Refining a minibinder against a bacterial SAM-dependent methyltransferase

The target, a bacterial SAM-dependent methyltransferase or one domain of it: METIKAALIAALHRRGIDGESLVPWFFPTIEDYSARLRRAGFVISYISLFPRPTPLPGDVSSWLETFAENFLGALPTAERPAFLKEVRETLRRKLCDANGNWTADYVRLRFAAQKPLA

The starting binder, 70 residues long: SIEDLAKKFPGVRVEVDGDEIDLFEYRDGKKSPKPFARIRRIRDSDGNLIVTASLDRNHPALLYISKLLQ

Co-folded model of the target and the binder:
């Protein structure tokens, strides 16, 4: 997923747009998510982050059309197809195998926590 | 709610099996072979809510998944 985010930001940056300010996703650090759990009344037994490459059910273009709307919104409508093609080509080299199978470079968040009955 | 998640993220399918909730990507008639999120919520005999979760931290639906834990 960092690969997908980086490709989107880089392609906007090549067009003079600060893509980092446009990231709409809630991608917490361990500290951020731990604080959220504790504010909700949880006591944390463990929490961890680790890389977990995940097969996509289809082409990354479908993923981008579904989830990258904030990035597309920074562009005139006429420029969006060329932008998506550029991002897809960048990602194809990194995330697509020789058989056309796409993989997202997702990060897994695992935790166990308990919340007393209030 | 499950319905609200599907409206926000139309490519997400929810499966519930007892205390386990699994979330899958679903596109072009294909369900992903593994869930991107698995959440187990159990109340113990003292009334404590015990949650174990394995979540894709980078999935755009993570905020809504986190609300299900409240």
């Amino acid at each position: 997923m960092e690969t997908i985010k980086a490709a989107l930001i880089a392609a906007l940056h090549r067009r003079g747009i600060d893509g980092e300010s446009l990231v709409p996703w809630f991608f917490p650090t361990i500290e951020d998510y731990s604080a959220r759990l504790r504010r909700a009344g949880f006591v944390i037994s463990y929490i961890s982050l680790f890389p977990r490459p995940t097969p996509l059910p289809g082409d990354v273009s479908s993923w981008l059309e579904t989830f990258a709307e904030n990035f597309l919104g920074a562009l005139p409508t006429a420029e969006r197809p060329a932008f998506l093609k550029e991002v897809r080509e960048t990602l194809r080299r990194k995330l697509c195998d020789a058989n056309g199978n796409w993989t997202a470079d997702y990060v897994r968040l695992r935790f166990a926590a308990q919340k007393p009955l209030a | 709610s499950i319905e609200d998640l599907a409206k926000k993220f139309p490519g997400v399918r929810v499966e519930v099996d007892g205390d386990e909730i699994d979330l899958f990507e679903y596109r072009d008639g294909k369900k992903s072979p593994k869930p991107f999120a698995r959440i187990r919520r159990i109340r113990d005999s003292d009334g404590n809510l015990i949650v174990t979760a394995s979540l894709d931290r980078n999935h755009p639906a993570l905020l809504y998944i986190s609300k299900l834990l409240q």

The site centres on a target strand running from Val107 to Lys115. The binder's fourth strand pairs with it through backbone hydrogen bonds, passing the charged Arg108 and Arg110 and the hydrophobic Leu109 and Phe111. The binder's next loop and second helix cover target Phe26, Phe27, Pro28 and Tyr33.

All structures and binding outcomes here are computed, not measured. Each trial makes its swaps in the incumbent, the best binder so far.

Trial 1 modifies the binder through lysine 34 to glutamate and alanine 53 to phenylalanine, and its predicted affinity falls. Binder Glu34 removes a positive charge near target Arg52 but finds no lasting partner. Binder Phe53 meets target Phe111 as alanine does, while binder Leu55 loses its packing against target Leu109, perhaps because the ring disturbs the strand's fit.

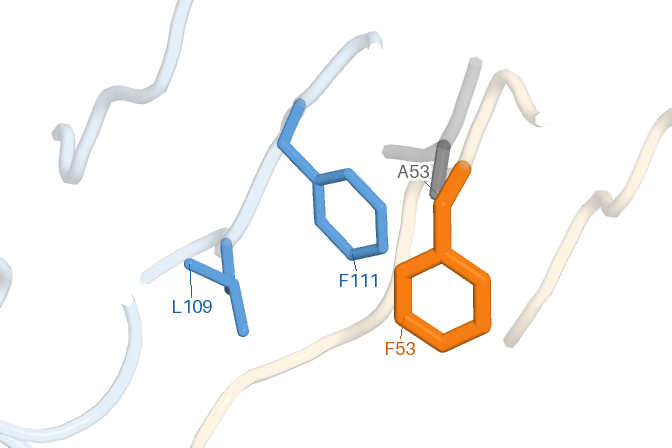
Alanine 53 to phenylalanine beside target Leu109 and Phe111, with the old side chain gray, the new one orange and the target's residues blue. In every panel, a dashed line is a polar contact in that particular model; the text counts only contacts that most of the models share.

If serine 54 to glutamate and aspartate 56 to glutamine are introduced, as in trial 2, the computed verdict is improvement. Binder Glu54 trades serine's hydrogen bonds for salt bridges to target Arg52 and Arg110, while Gln56 still rests on target Tyr106. An acid among arginines is the likelier cause, though neither swap is tested alone. This design becomes the incumbent.

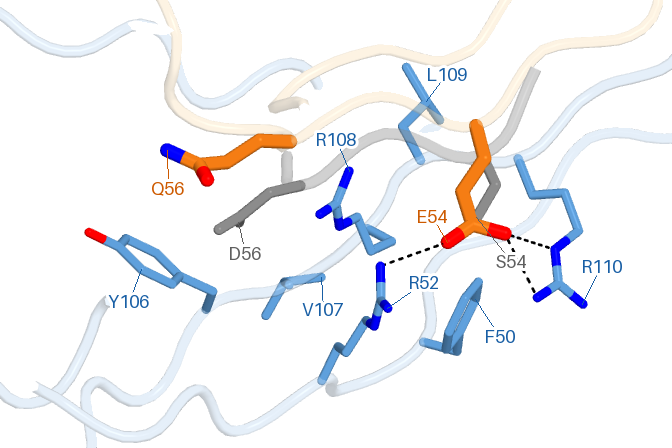
Serine 54 to glutamate and aspartate 56 to glutamine, with target Arg52, Tyr106, Arg108 and Arg110.

In trial 3, there is reason to expect that phenylalanine 36 to tryptophan, glutamate 54 to leucine and serine 66 to aspartate make binding weaker. Binder Leu54 lies against target Phe50, Arg108 and Arg110 but cannot form salt bridges. Binder position 36 also loses its backbone hydrogen bond to target Arg108, and position 66 leaves target Arg36.

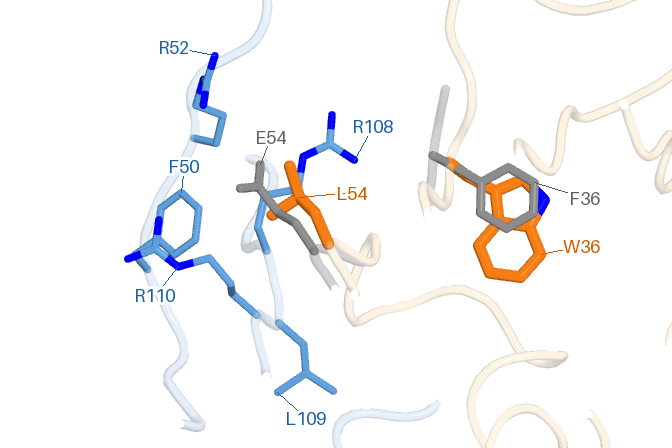
Glutamate 54 to leucine and phenylalanine 36 to tryptophan, near target Phe50, Arg52, Arg108 and Arg110.

Computed for trial 4, with glutamate 54 to aspartate, leucine 55 to methionine and leucine 63 to alanine: tighter binding. The binder's shorter Asp54 pairs with target Arg108 and Arg110, and its backbone also bonds to Arg108. Its flexible Met55 lies against target Tyr33 and Phe111, aromatic rings of the kind methionine often favors. Binder Ala63 keeps target Phe26 and adds a backbone hydrogen bond to target Arg36. All three swaps carry forward.

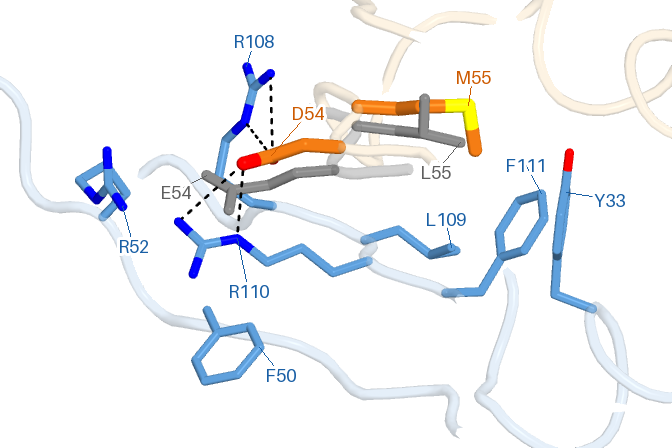
Leucine 55 to methionine and glutamate 54 to aspartate, with target Tyr33, Arg108, Arg110 and Phe111.

Trial 5 changes alanine 53 to lysine, asparagine 58 to histidine and alanine 63 to methionine, and predicted affinity falls sharply. The binder can no longer be placed reliably, so there are no new contacts to read. A charge beside target Phe111, where binder Ala53 sits, is one possible cause.

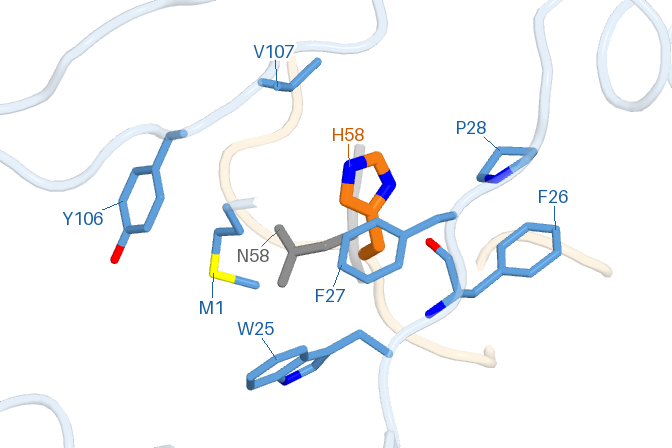
Asparagine 58 to histidine, with target Met1, Trp25, Phe26 and Phe27.

With phenylalanine 36 to leucine, methionine 55 to aspartate and proline 60 to valine, the modelled verdict in trial 6 is severe impairment. Again no trustworthy complex emerges. Aspartate would be costly to bury against target Tyr33 and Phe111 in place of binder Met55, but the other swaps may contribute.

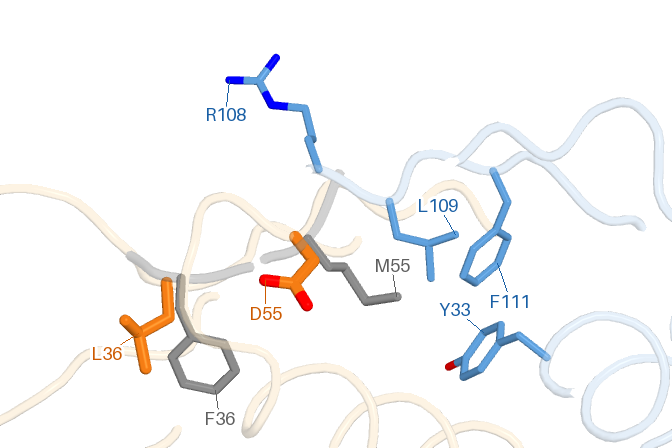
Methionine 55 to aspartate and phenylalanine 36 to leucine, with target Tyr33, Arg108 and Phe111.

In trial 7, asparagine 58 to glycine and alanine 63 to glutamine are expected to make binding stronger. Binder Gly58 gives up packing against target Met1, Trp25 and Phe27 but keeps the backbone bond to Phe26. Binder Gln63 makes the same contacts as alanine. The contacts do not explain the gain, though glycine may let the loop turn with less strain. Both swaps join the incumbent.

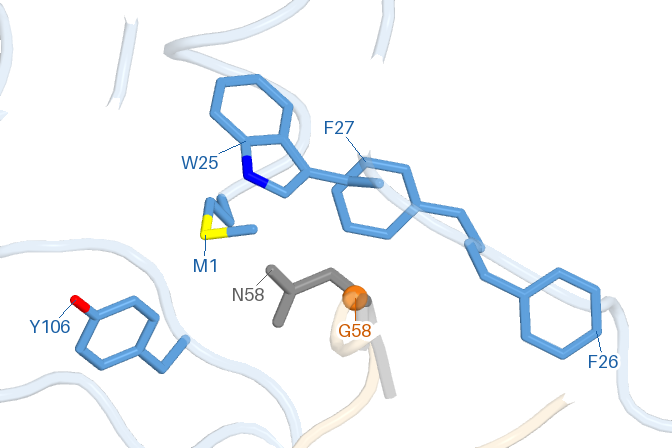
Asparagine 58 to glycine, beside target Met1, Trp25, Phe26 and Phe27.

For alanine 37 to lysine and proline 60 to lysine, trial 8 computes much weaker binding. Binder Lys37 brings a positive charge close to target Arg108, which probably repels it, and Lys60 only grazes target Pro24. Binder Phe36 loses its bond to that arginine, and Met55 comes away from target Tyr33 and Phe111.

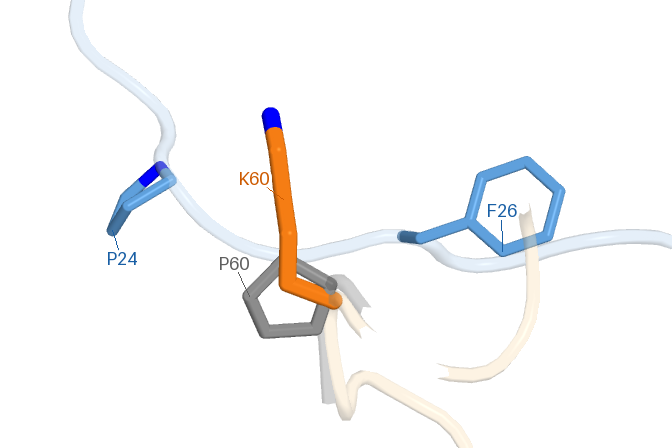
Proline 60 to lysine, near target Pro24 and Phe26.

Trial 9 alters the binder through arginine 27 to glutamine, arginine 43 to leucine and glycine 58 to alanine, and modelled affinity drops. Both binder arginines are marginal to the interface. Binder Ala58 adds packing against target Met1 and Phe27, while Asn48 slips off target Pro116. Extra contact in the loop is no guarantee of a better design.

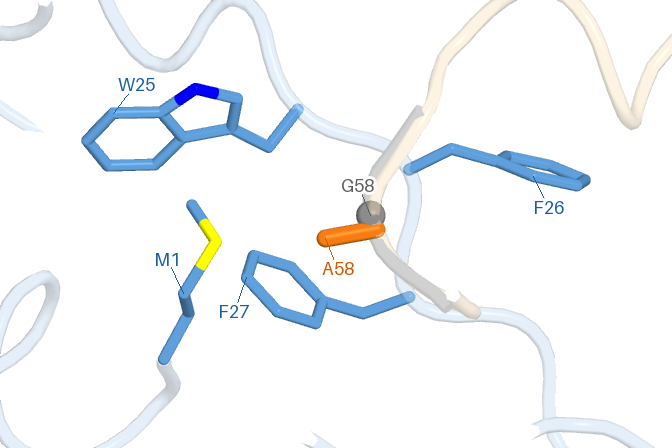
Glycine 58 to alanine, with target Met1, Trp25, Phe26 and Phe27.

If arginine 57 to phenylalanine and glycine 58 to leucine are introduced, as in trial 10, the predicted verdict is severe impairment. Both new side chains find hydrophobic partners, including target Tyr33 for the ring and Trp25 for the leucine. However, the arginine's salt bridge to target Glu2 and its hydrogen bonds to the Phe27 and Pro28 backbone disappear. So do the backbone bonds from binder Phe36 and Asp54 to target Arg108.

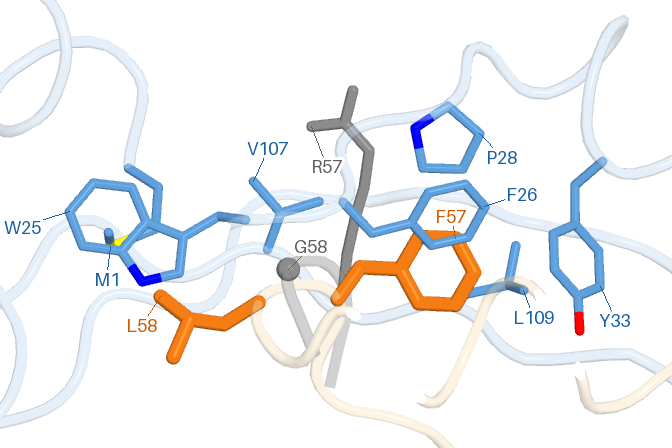
Arginine 57 to phenylalanine and glycine 58 to leucine, among target Met1, Trp25, Phe26, Pro28 and Tyr33.

There is reason to expect that arginine 57 to leucine and leucine 62 to tyrosine, in trial 11, weaken binding. Binder Leu57 retains the packing against target Phe27, Pro28, Leu49 and Val107, but not the polar contacts of arginine's tip. Binder Tyr62 gains nothing new at target Phe26, and binder Phe36 again lets go of target Arg108.

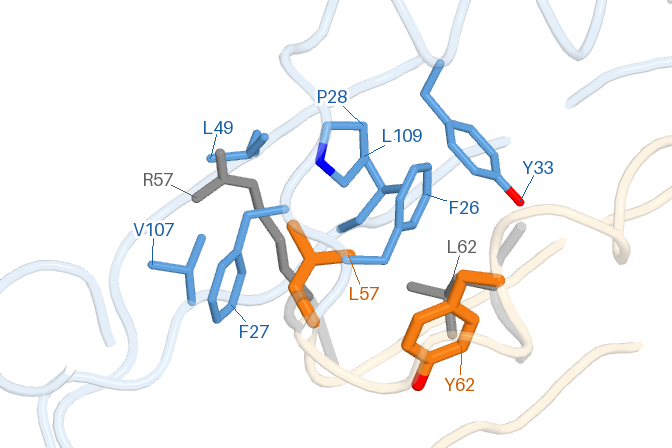
Arginine 57 to leucine and leucine 62 to tyrosine, with target Phe26, Phe27, Pro28, Tyr33 and Val107.

Computed for trial 12, with asparagine 48 to threonine and arginine 57 to tryptophan: essentially unaltered binding. Binder Trp57 loses the salt bridge but covers the same patch, reaches target Leu109 and still donates a hydrogen bond to the target's Pro28 backbone, which may compensate. Binder Thr48 rests against target Gln114 and Pro116. The incumbent stays.

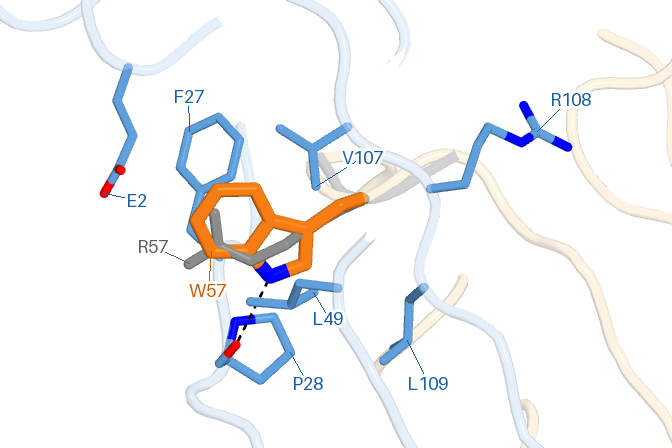
Arginine 57 to tryptophan, among target Glu2, Phe27, Pro28, Leu49, Val107 and Leu109.

Trial 13 takes isoleucine 50 to valine and alanine 53 to asparagine, and expected affinity falls. The binder's smaller Val50 only brushes target Gln114, where isoleucine sits firmly. Binder Asn53 keeps alanine's contacts but sets a polar amide against the ring of target Phe111. Either change could account for the loss.

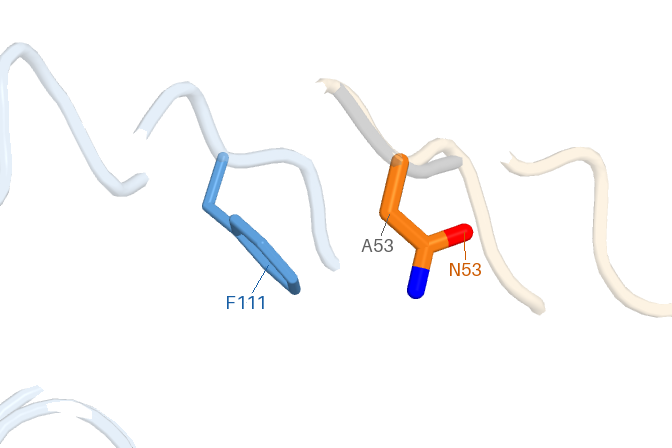
Alanine 53 to asparagine, beside target Phe111.

With aspartate 46 to threonine, methionine 55 to leucine and leucine 62 to phenylalanine, the computed verdict in trial 14 is a large impairment. Binder position 46 is peripheral. Binder Leu55 keeps its strand pairing but lacks methionine's packing against target Tyr33 and Phe111. Binder Phe62 spreads onto target Pro28 and Tyr33, while the helix's backbone bonds to target Tyr33 and Arg36 vanish, suggesting that it has shifted.

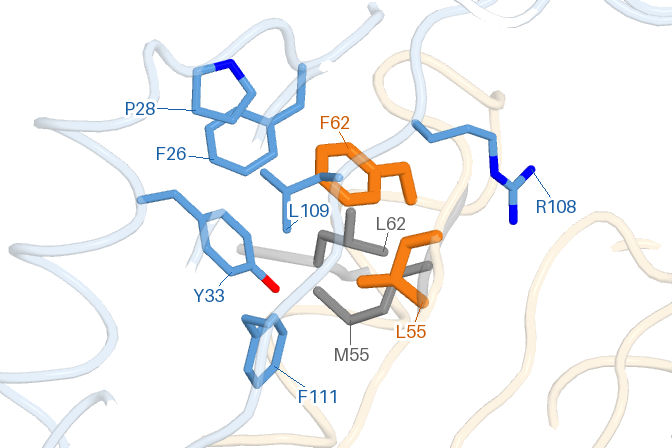
Methionine 55 to leucine and leucine 62 to phenylalanine, with target Phe26, Pro28, Tyr33 and Phe111.

In trial 15, phenylalanine 36 to tryptophan, alanine 53 to methionine and aspartate 54 to glutamine are expected to make binding far weaker. The binder's neutral Gln54 still hydrogen-bonds to target Arg110, but the salt bridges are gone, and Trp36 leaves target Arg108. Binder Met53 gains no new partner. As in trial 3, losing the acid is a plausible cause, though both trials also share the tryptophan.

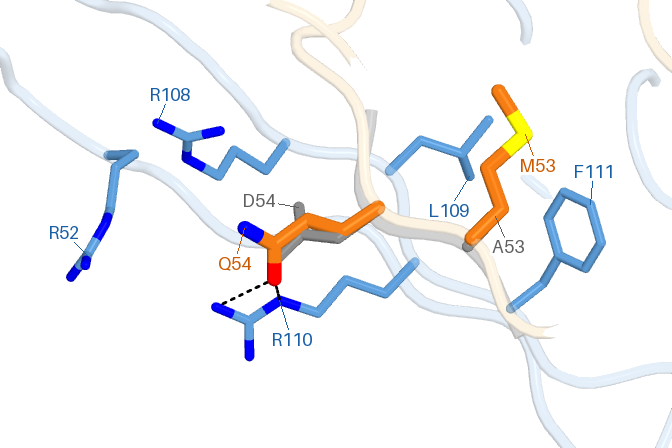
Aspartate 54 to glutamine and alanine 53 to methionine, near target Arg108, Arg110 and Phe111.

For leucine 62 to lysine and leucine 69 to tyrosine, trial 16 computes much weaker binding. Binder Lys62 gains a hydrogen bond to the backbone of target Phe26, but lies against that residue's ring and target Leu109, where a charge is probably costly. Binder Arg57 loses its bond to target Phe27, and Tyr69 simply takes over leucine's contact with target Phe42.

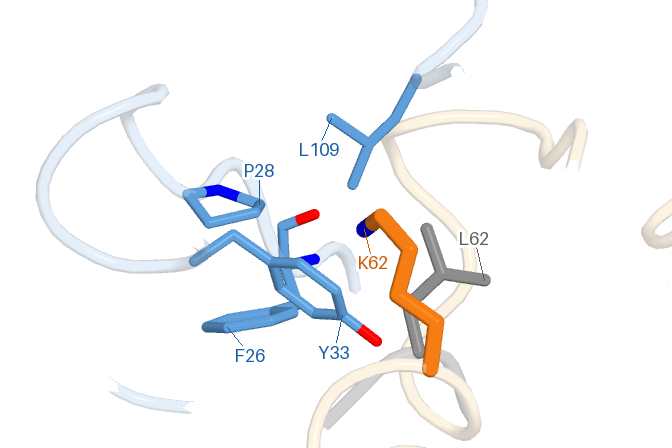
Leucine 62 to lysine, among target Phe26, Pro28, Tyr33 and Leu109.

Trial 17 modifies the binder through glycine 58 to leucine and glutamine 63 to methionine, and predicted affinity declines. Binder Leu58 adds packing against target Trp25, Phe27 and Tyr106, and Met63 reproduces glutamine's contacts. Further away, binder Phe36 and Asn48 part from target Arg108 and Pro116, so bulk in the loop may change how the whole binder sits.

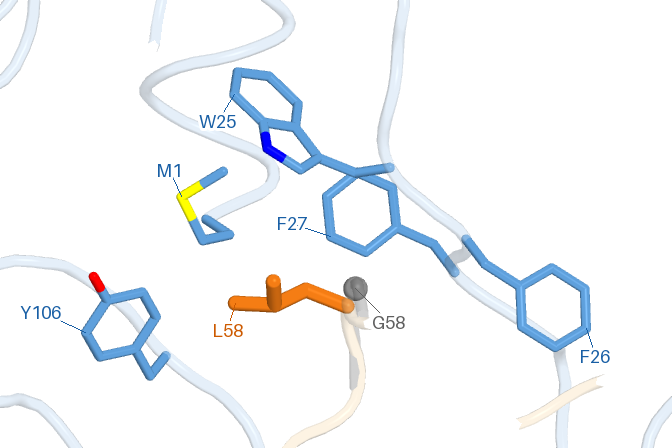
Glycine 58 to leucine, beside target Trp25, Phe26, Phe27 and Tyr106.

If arginine 57 to isoleucine and isoleucine 65 to leucine are introduced, as in trial 18, the modelled verdict is little change. Binder Ile57 touches target Phe27 and Leu109 and keeps the backbone bond to Val107, without arginine's other polar contacts. Binder position 65 remains at the fringe of target Tyr33. Binder Arg27 settles onto target Thr66 and Phe67, but the contacts do not clearly explain the tie. The incumbent is retained.

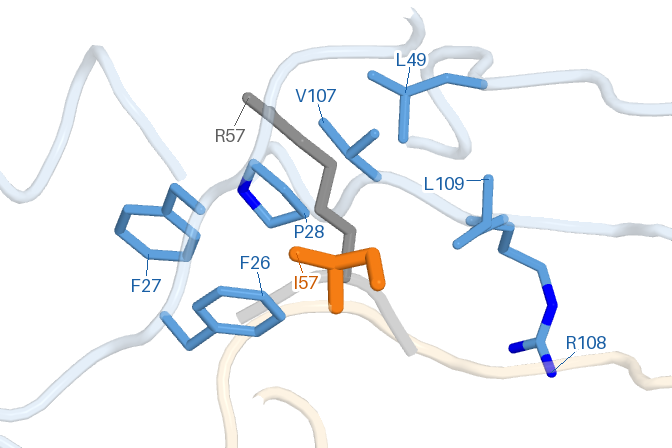
Arginine 57 to isoleucine, with target Phe27, Pro28, Val107 and Leu109.

In trial 19, there is reason to expect that glycine 47 to lysine, leucine 49 to lysine and arginine 57 to glutamate make binding weaker. Binder Lys47 extends the strand pairing to target Leu117, and Lys49 keeps leucine's contacts. Binder Glu57 loses target Pro28 and Leu49 as well as the salt bridge to Glu2, whose charge it now shares. Those losses may outweigh the longer pairing.

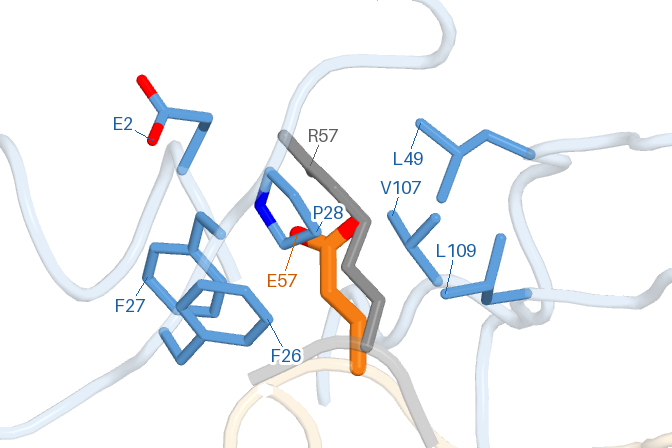
Arginine 57 to glutamate, with target Glu2, Phe27, Pro28, Leu49 and Val107.

The best design overall is the incumbent from trial 7, predicted to bind far better than the start. It carries serine 54 to aspartate, leucine 55 to methionine, aspartate 56 to glutamine, asparagine 58 to glycine and leucine 63 to glutamine, and its interface is modelled with confidence.

Its sequence: SIEDLAKKFPGVRVEVDGDEIDLFEYRDGKKSPKPFARIRRIRDSDGNLIVTADMQRGHPALQYISKLLQ

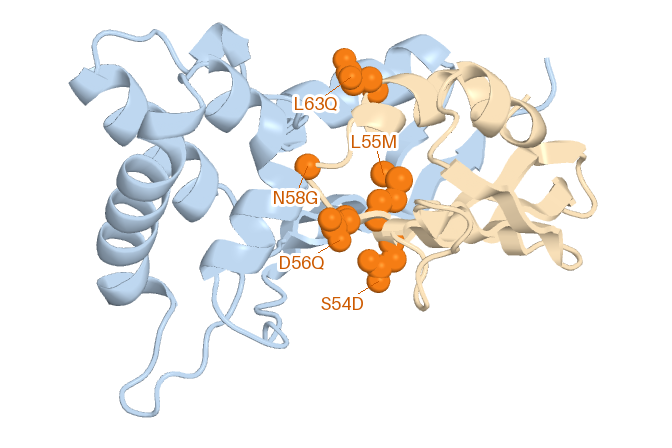
The whole final complex, with the target pale blue, the binder pale orange and the side chains that differ from the start as orange spheres.

The predictions favor a binder whose backbone at positions 49, 51, 53, 55 and 57 pairs with the target strand from Lys115 to Val107. Along that binder strand they favor an acid at 54 for target Arg108 and Arg110, methionine at 55 for target Tyr33 and Phe111, and a small alanine at 53. Arginine at binder position 57 combines packing with polar bonds, though designs with tryptophan or isoleucine there fare about as well. Glycine suits the binder's loop at 58, while its Leu62 and Gln63 cover target Phe26.

The predictions argue against removing the binder's acid at 54, placing positive charge near target Arg108, putting a charge at binder positions 55 or 62, or using an acid at 57. Every design that enlarges binder Ala53 or Gly58, makes Leu62 aromatic or replaces Phe36 also fares worse. Because the swaps always come in groups, these preferences are inferences, firmest where several trials agree.